# Fitting a nanobody to flavodoxin

The surface this nanobody covers on its target, a gammaproteobacterial flavodoxin, is made of loops rich in aromatic side chains and a neighbouring helix bearing polar and charged ones. Every structure and binding effect described here is computed rather than measured.

Target sequence: MSKEVGLFYGSTTGNTESCAELIATHVGPERVDLHELATDGLAGLGNYNYLILGIPTWDYGELQEDWSDVWAELDEVDLNGVRCALFGLGDQVGYGEWFVDAMGALHDKLVSRGALMCGYWPIYGYNFEASRALNESEDYFVGLVLDEDCQSELTADRIAQWVPQVMTAFEL

Starting binder sequence: QLQLVESGGGLVQAGGSLRLSCTASGSTFGWGWFRQGPGKEREFVAYIYNMRTDEYYADSVKGRFTISRDNAKNTLYLQMNSLKSEDTAVYYCAADIHGVDHARVWGKGTRVTVSS

A model of the two together, with the target as the first chain:
Amino acid sequence: MSKEVGLFYGSTTGNTESCAELIATHVGPERVDLHELATDGLAGLGNYNYLILGIPTWDYGELQEDWSDVWAELDEVDLNGVRCALFGLGDQVGYGEWFVDAMGALHDKLVSRGALMCGYWPIYGYNFEASRALNESEDYFVGLVLDEDCQSELTADRIAQWVPQVMTAFEL
Amino acid sequence: QLQLVESGGGLVQAGGSLRLSCTASGSTFGWGWFRQGPGKEREFVAYIYNMRTDEYYADSVKGRFTISRDNAKNTLYLQMNSLKSEDTAVYYCAADIHGVDHARVWGKGTRVTVSS
């Protein structure tokens, strides 16, 4: 019944939704179910062994509203054996000290639930001050980073390169 | 197991040029050059993502160094022009590969010495 990949995202201005739709196109519409948190919350999350999760960062590193609404519910989810990949939207010029911080917070939450994280992205091509979404070596973001405010012209190519990496890491 | 083999290091006078090569035994997600000067930590030099010609450089080398690749030979290059004594370092090729965990594979390095 459910397709192979569940894609869950929260979107306030529509940028994350547009990125989610493009990611789904690259995964293959027959292979991925899109779930907007505003509509579905986390309903059906447990149906998938492979998750892609999308989150924009607001203000000073804050969670997007729909993600904030379900945050406590994530503490009751068991993600052992589930492979997860993240994409995050941020504004490296306007909010460079908190660049994609919400994606970092989501990453840590998913790890605490047992998820196997995939789809880390090298830091090259961005100009930011600080981020909670860096891995320990700080050579990688813990997911794909997209900047629709400063680098919207790069989004399609970043997604096109990232999705095959994720599908390979998912062994799909 | 991905293997990276660098070549092209040597002694060069200031203002001169040198071209480094790195041949990979398999596919990469992206790859680049890093360097470690005497008494310094390893630092980023240049990077290119696999699917595009997007080229990224450290500020200290912009305008002087050019990264490029030859897909048919699975080879990455670093053209270094207008060399300065502060470019003296061991230069490393490094590649990022697909996987569940992030993985960076490093070459053994090639020494570049710029004499004044």

Each step makes one or more replacements in the running best, beginning with the starting binder.

## Tyrosine 49 to phenylalanine, histidine 98 to proline, valine 100 to isoleucine

The binder's Tyr49 lies against the target's Trp121, Pro122, Tyr124 and Gln161, hydrogen-bonding to the loop backbone. Binder His98 touches target Gln165 and Thr168, and binder Val100 touches target Leu116. How do these replacements rate for binding?

Beneficial, the prediction says, and all three are carried forward. Phe49 gives up the hydrogen bonds and Tyr124, Pro98 adds target Ala169, and Ile100 stays on Leu116. Binder Asp101 now pairs backbones with target Met117. Proline may help shape its loop, but no replacement can be credited alone.

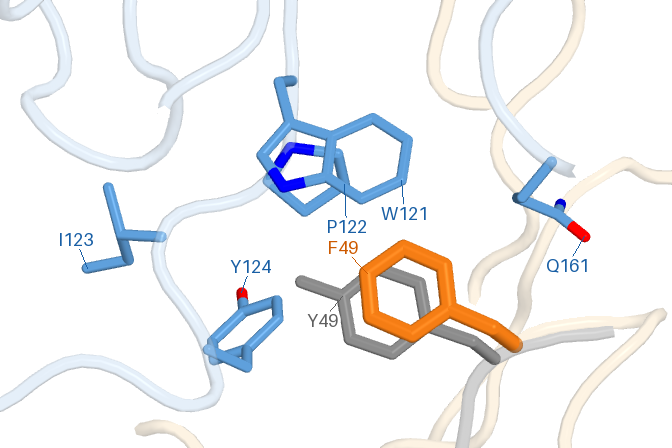
Tyrosine 49 to phenylalanine, with the old side chain gray, the new one orange, and target residues including Trp121, Pro122 and Tyr124 blue. These views use one predicted model apiece and draw its polar contacts as dashes; only those that persist from model to model count as bonds in the text.

## Glycine 99 to valine

The binder's Gly99 grazes the target's Met117, Cys118, Gly119 and Ala169. Would valine disrupt binding?

Yes, predicted binding suffers, so glycine stays. Val99 brushes only Ala169, and binder Asp101 leaves target Tyr120. A branched side chain may distort this loop.

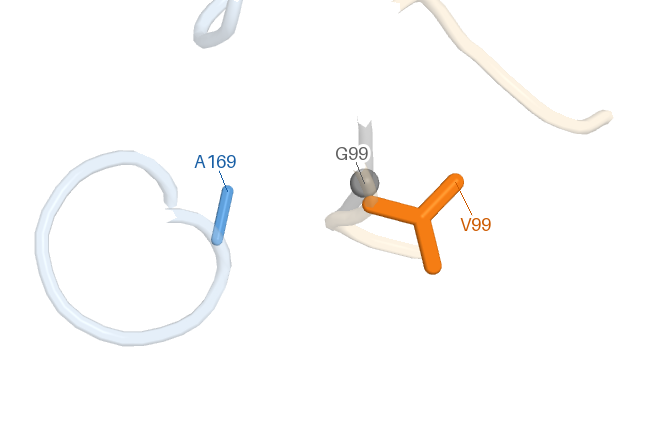
Glycine 99 to valine beside target Ala169.

## Tyrosine 47 to threonine, tyrosine 56 to methionine, proline 98 to phenylalanine, arginine 104 to glutamine

The binder's Tyr47 and Tyr56 rest on target Tyr124, its Pro98 meets the helix, and its Arg104 hydrogen-bonds to target Tyr124 and Tyr140. Does this variant hold on any differently?

Yes, its predicted hold is far poorer, and it is dropped. It cannot be placed reliably on the target, perhaps because several partners of Tyr124 change at once.

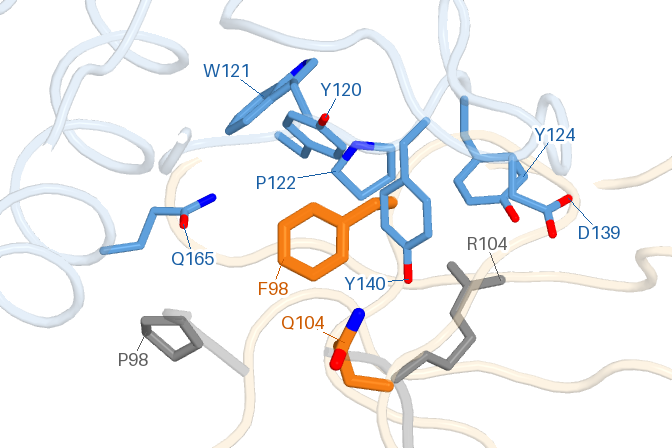
Proline 98 to phenylalanine and arginine 104 to glutamine, laid onto the earlier pose near target Tyr124, Tyr140 and Gln165.

## Glycine 99 to serine

The binder's Gly99 makes only glancing contact around target Met117 and Ala169. Is serine deleterious here?

Yes, it is predicted to be, and glycine remains. Ser99 also just skims the target, while binder Asp101 again leaves target Tyr120. Since even a small side chain costs something, the loop may need glycine's backbone freedom.

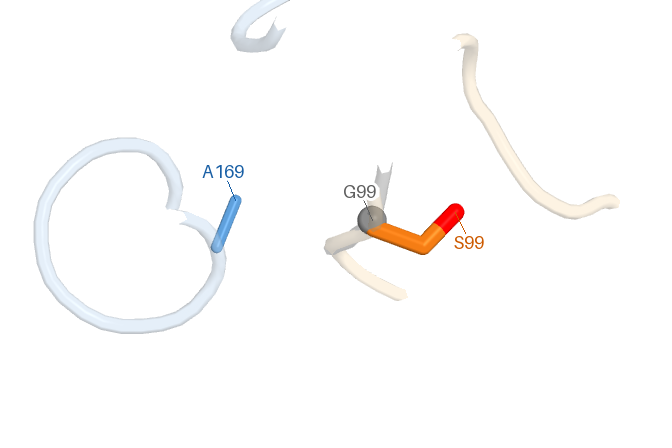
Glycine 99 to serine beside target Ala169.

## Phenylalanine 29 to leucine, phenylalanine 49 to glutamate, arginine 104 to lysine

The binder's Phe29 touches target Pro122 and Gln165, its Phe49 covers target Trp121, Pro122 and Gln161, and its Arg104 bonds to target Tyr124 and Tyr140. Does the variant retain less affinity than the running best?

Yes, far less by prediction, and it is discarded. No dependable complex emerges. Burying glutamate's charge against tryptophan and proline is a plausible cause, though not an isolated one.

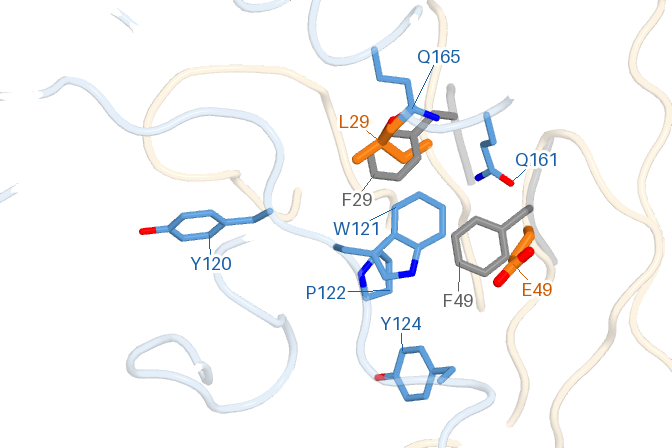
Phenylalanine 29 to leucine and phenylalanine 49 to glutamate near target Trp121, Pro122 and Gln161.

## Phenylalanine 49 to methionine, glycine 99 to proline, aspartate 101 to tryptophan, histidine 102 to tyrosine

The binder's Phe49 sits on target Trp121, its Gly99 and Asp101 adjoin target Met117, and its His102 contacts target Tyr120, Asn135 and Tyr140. Do these replacements improve complementarity?

No, modelled binding worsens greatly, and none is kept. Met49 preserves the old contacts, but Pro99 has no stable partner, Trp101 loses the backbone bond to Met117, and Tyr102 only grazes Tyr140. This suggests a displaced binder loop.

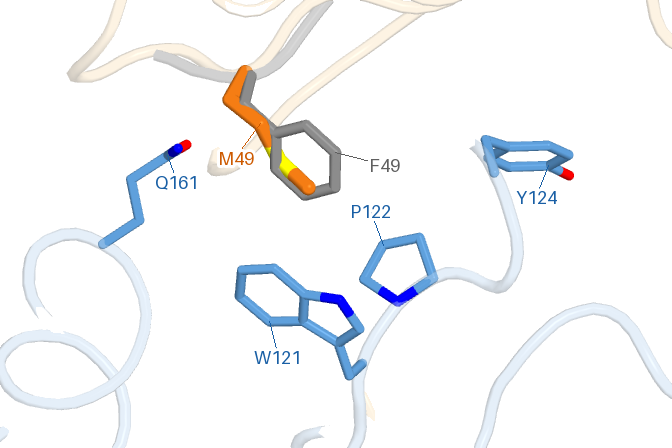
Phenylalanine 49 to methionine near target Trp121, Pro122 and Gln161.

## Asparagine 50 to isoleucine, aspartate 96 to valine, proline 98 to tyrosine

The binder's Asn50 brushes target Gln161, its Asp96 hydrogen-bonds to target Tyr140, and its Pro98 meets target Gln165, Thr168 and Ala169. How does this set rate?

Most likely very harmful, with no trustworthy placement computed, so it is set aside. Valine cannot make aspartate's hydrogen bond and tyrosine may crowd the helix, but their effects cannot be separated.

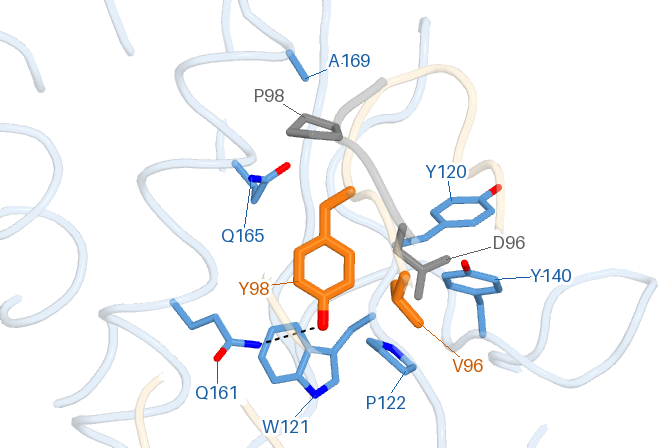
Proline 98 to tyrosine and aspartate 96 to valine near target Tyr140, Gln165 and Ala169.

## Tyrosine 47 to leucine, tyrosine 56 to histidine, histidine 102 to threonine, arginine 104 to valine

The binder's Tyr47, Tyr56 and Arg104 all engage target Tyr124, while its His102 lies on target Tyr120 and Tyr140. Would these replacements disrupt binding?

Yes, severely in the prediction, and the running best stands. The bound arrangement is uncertain, but smaller side chains may leave the target's tyrosines poorly covered.

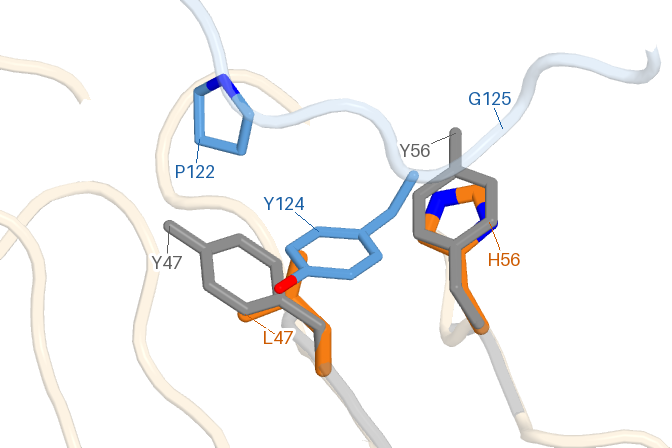
Tyrosine 56 to histidine and tyrosine 47 to leucine, laid onto the earlier pose near target Pro122, Tyr124 and Gly125.

## Tyrosine 56 to arginine

The binder's Tyr56 lies across target Tyr124 and Gly125. With arginine swapped in, does the binder hold on any differently?

Yes, its predicted grip weakens, so tyrosine stays. Arg56 reaches the same residues but comes close to target Arg158, and the two positive charges probably repel.

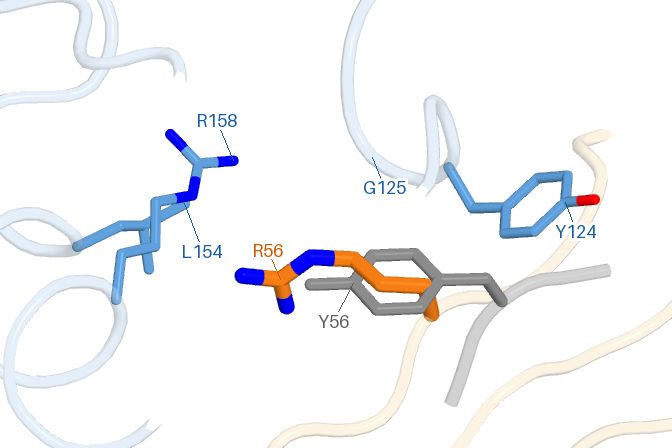
Tyrosine 56 to arginine near target Tyr124, Gly125 and Arg158.

## Tyrosine 47 to asparagine, arginine 52 to tyrosine, glycine 99 to lysine, aspartate 101 to serine

The binder's Tyr47 touches target Pro122 and Tyr124, its Arg52 forms a salt bridge with target Asp157, and its Gly99 and Asp101 adjoin target Met117. Is this combination deleterious?

Yes, it is computed to be strongly so, and it is dropped without yielding a credible complex. Losing an aromatic ring, a charge pair and glycine's flexibility could each contribute.

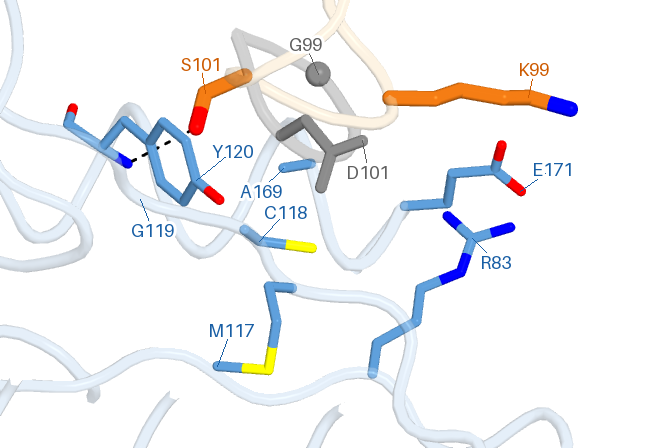
Aspartate 101 to serine and glycine 99 to lysine near target Met117, Tyr120 and Ala169.

## Tyrosine 47 to serine, arginine 52 to glycine, tyrosine 56 to leucine, aspartate 96 to asparagine

Both binder tyrosines press on target Tyr124, binder Arg52 pairs with target Asp157, and binder Asp96 bonds to target Tyr140. Does this variant retain less affinity?

Yes, much less is expected, and it is not kept. Its position on the target is unresolved. Stripping rings away from Tyr124 is again a possible cause.

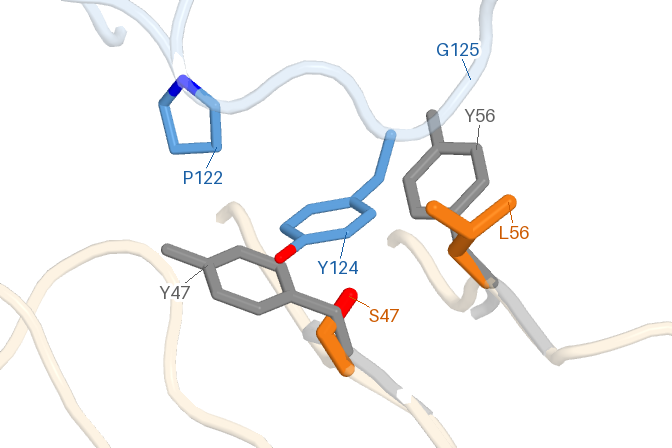
Tyrosine 56 to leucine and tyrosine 47 to serine, laid onto the earlier pose near target Pro122, Tyr124 and Gly125.

## Phenylalanine 29 to leucine, glycine 99 to aspartate, aspartate 101 to glutamate

The binder's Phe29 contacts target Pro122, Gln161 and Gln165. Its Gly99 skims target Met117, with which its Asp101 pairs backbones. Do the replacements improve complementarity?

No, predicted binding falls sharply, and they are discarded. The new residues keep most of the old contacts, though binder Met51 loses its backbone bond to target Gln161. The contacts hardly explain so large a drop; losing glycine may contribute.

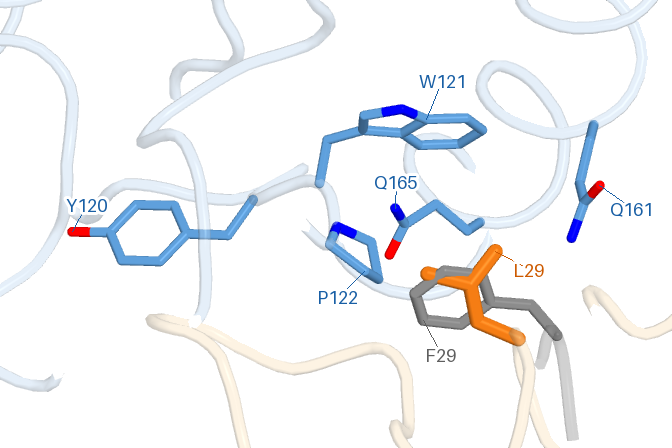
Phenylalanine 29 to leucine near target Pro122, Gln161 and Gln165.

## Asparagine 50 to leucine, aspartate 54 to leucine, histidine 102 to proline, alanine 103 to lysine

The binder's Asn50, Asp54 and Ala103 lightly touch target Gln161, Leu154 and Tyr140, respectively. Its His102 rests on target Tyr120 and Tyr140 and hydrogen-bonds to target Asn135. How does this set rate?

Beneficial, by prediction, and it becomes the running best. Leu50 and Lys103 make backbone hydrogen bonds to Gln161 and Tyr140, while Pro102 keeps both tyrosines. Leu54 settles on target Asp157 and Arg158, and binder Thr53 bonds to Asp157. Removing a negative charge near Asp157 and stiffening a loop may both help, though neither is tested alone.

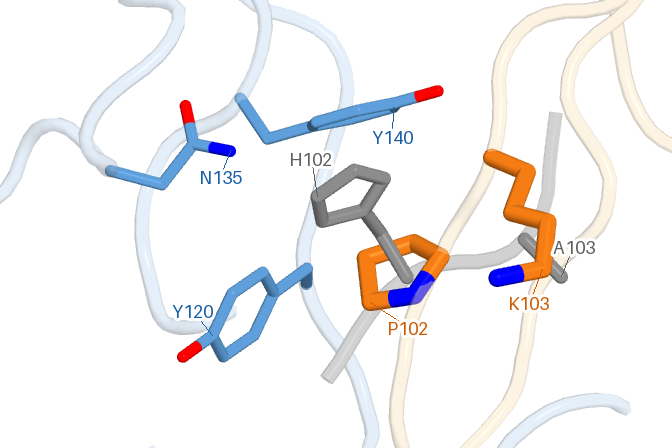
Histidine 102 to proline and alanine 103 to lysine near target Tyr120, Asn135 and Tyr140.

## Aspartate 96 to tyrosine

The binder's Asp96 touches and hydrogen-bonds to target Tyr140. Would tyrosine disrupt binding?

Yes, modelled binding is badly disrupted, so aspartate stays. Tyr96 finds new hydrogen bonds to target Gln165 and the backbone of target Tyr120, but loses the one to Tyr140. Binder Phe29 comes off target Pro122, and binder Pro102 off Tyr140. The bulky ring probably gains its contacts at its neighbours' expense.

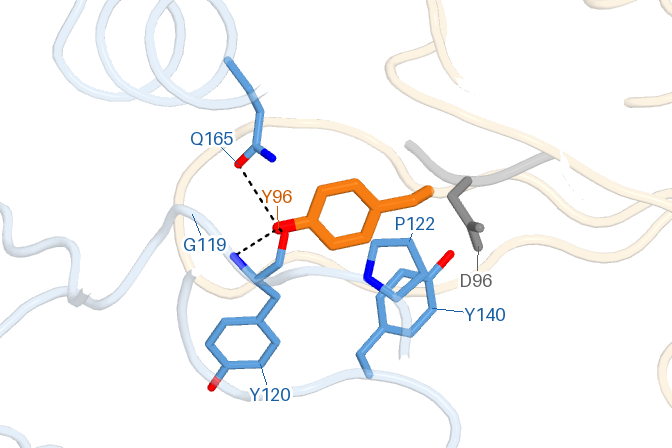
Aspartate 96 to tyrosine near target Tyr120, Tyr140 and Gln165.

## Phenylalanine 49 to glutamine

The binder's Phe49 covers target Trp121, Pro122 and Gln161. Does glutamine change the binder's hold?

Yes, it loosens in the prediction, and phenylalanine remains. Gln49 no longer reaches Pro122, and binder Met51 loses its backbone bond to Gln161. A flexible amide seems a poorer match for the target's rings than a flat, nonpolar side chain.

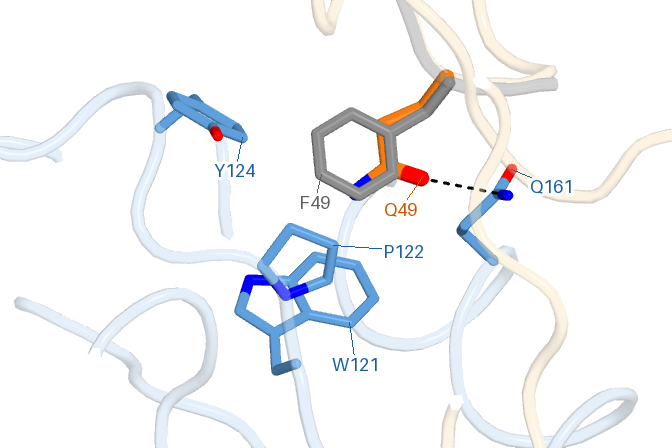
Phenylalanine 49 to glutamine near target Trp121, Pro122 and Gln161.

## Proline 98 to threonine

The binder's Pro98 now leans on target Gln165. Is threonine deleterious?

No, it is predicted to be about neutral, and the running best keeps proline. Thr98 hydrogen-bonds to Gln165, apparently a fair trade for proline's packing.

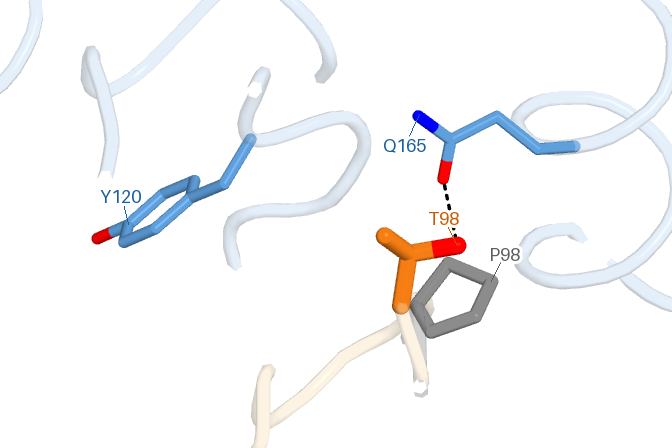
Proline 98 to threonine near target Tyr120 and Gln165.

## Isoleucine 100 to tryptophan

The binder's Ile100 touches target Arg83 and Leu116. Does the tryptophan variant retain less affinity?

No, computed affinity is about the same, and isoleucine stays. Trp100 also reaches target Met117, Cys118 and Ala169, so the contacts alone do not explain the tie. Accommodating the larger ring may offset its wider coverage.

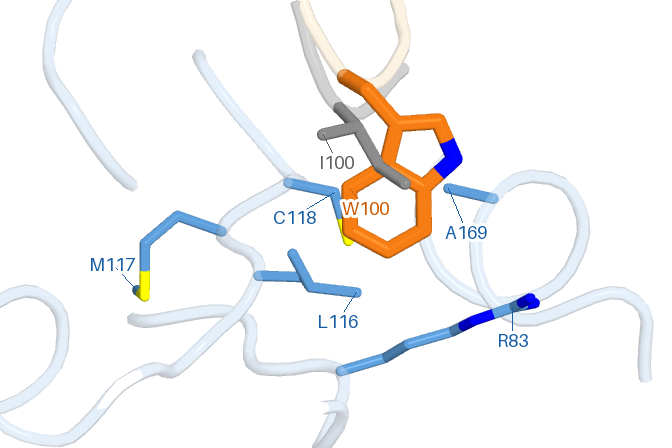
Isoleucine 100 to tryptophan near target Arg83, Leu116 and Met117.

## Threonine 28 to asparagine

The binder's Thr28 has no lasting contact with the target. Does asparagine improve complementarity?

Yes, predicted binding improves, and the replacement is kept. Asn28 has no stable target partner either. Elsewhere, binder Pro98 regains target Thr168, and binder Asp101 and Arg104 recover hydrogen bonds to target Met117 and Tyr140, while binder Phe29 loses some packing. The effect may be indirect, and the contacts do not establish its cause.

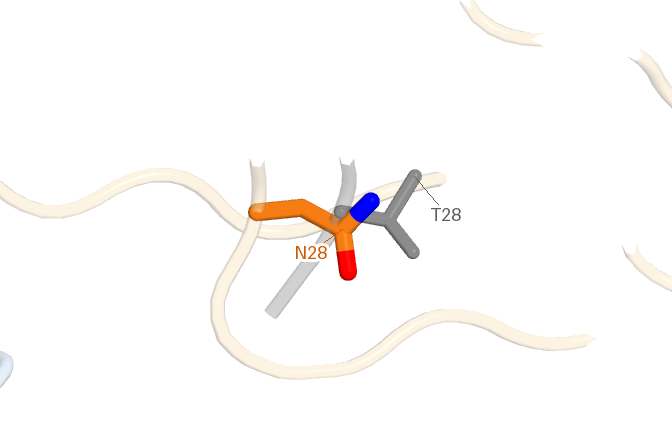
Threonine 28 to asparagine, with no target residue close enough to draw.

## What this target wants from a binder

The overall best is predicted to bind far better than the start, with a confidently modelled interface. Its new residues are Asn28, Phe49, Leu50, Leu54, Pro98, Ile100, Pro102 and Lys103.

Final binder sequence: QLQLVESGGGLVQAGGSLRLSCTASGSNFGWGWFRQGPGKEREFVAYIFLMRTLEYYADSVKGRFTISRDNAKNTLYLQMNSLKSEDTAVYYCAADIPGIDPKRVWGKGTRVTVSS

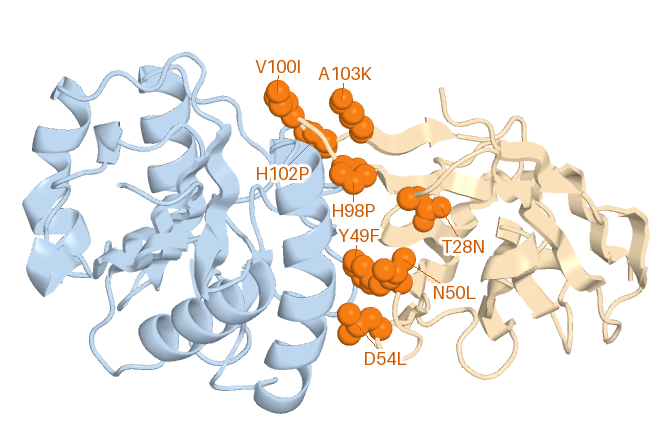
The final complex, with the target pale blue, the binder pale orange, and side chains that differ from the start as orange spheres.

The predictions favor aromatic cover for the target's Trp121, Pro122 and Tyr124, supplied by binder Phe29, Phe34, Phe44, Tyr47, Phe49 and Tyr56. Single replacements support this at positions 49 and 56. Around target Tyr140, they favor a short hydrogen-bonding side chain at binder position 96, accompanied in the best design by Pro102 and Arg104.

Along the target's helix, the favored design uses backbone bonds to Gln161 and places binder Leu54 against Asp157 and Arg158, although that evidence comes from grouped replacements. In the binder loop that pairs with target Met117, position 99 prefers glycine, whereas 98 accepts proline or threonine and 100 accepts isoleucine or tryptophan.

The predictions argue against a side chain at binder position 99, a bulky ring at 96, a polar substitute for the ring at 49, a positive charge at 56, and removing several partners of target Tyr124 together. They favor keeping the existing fit over simply adding contacts.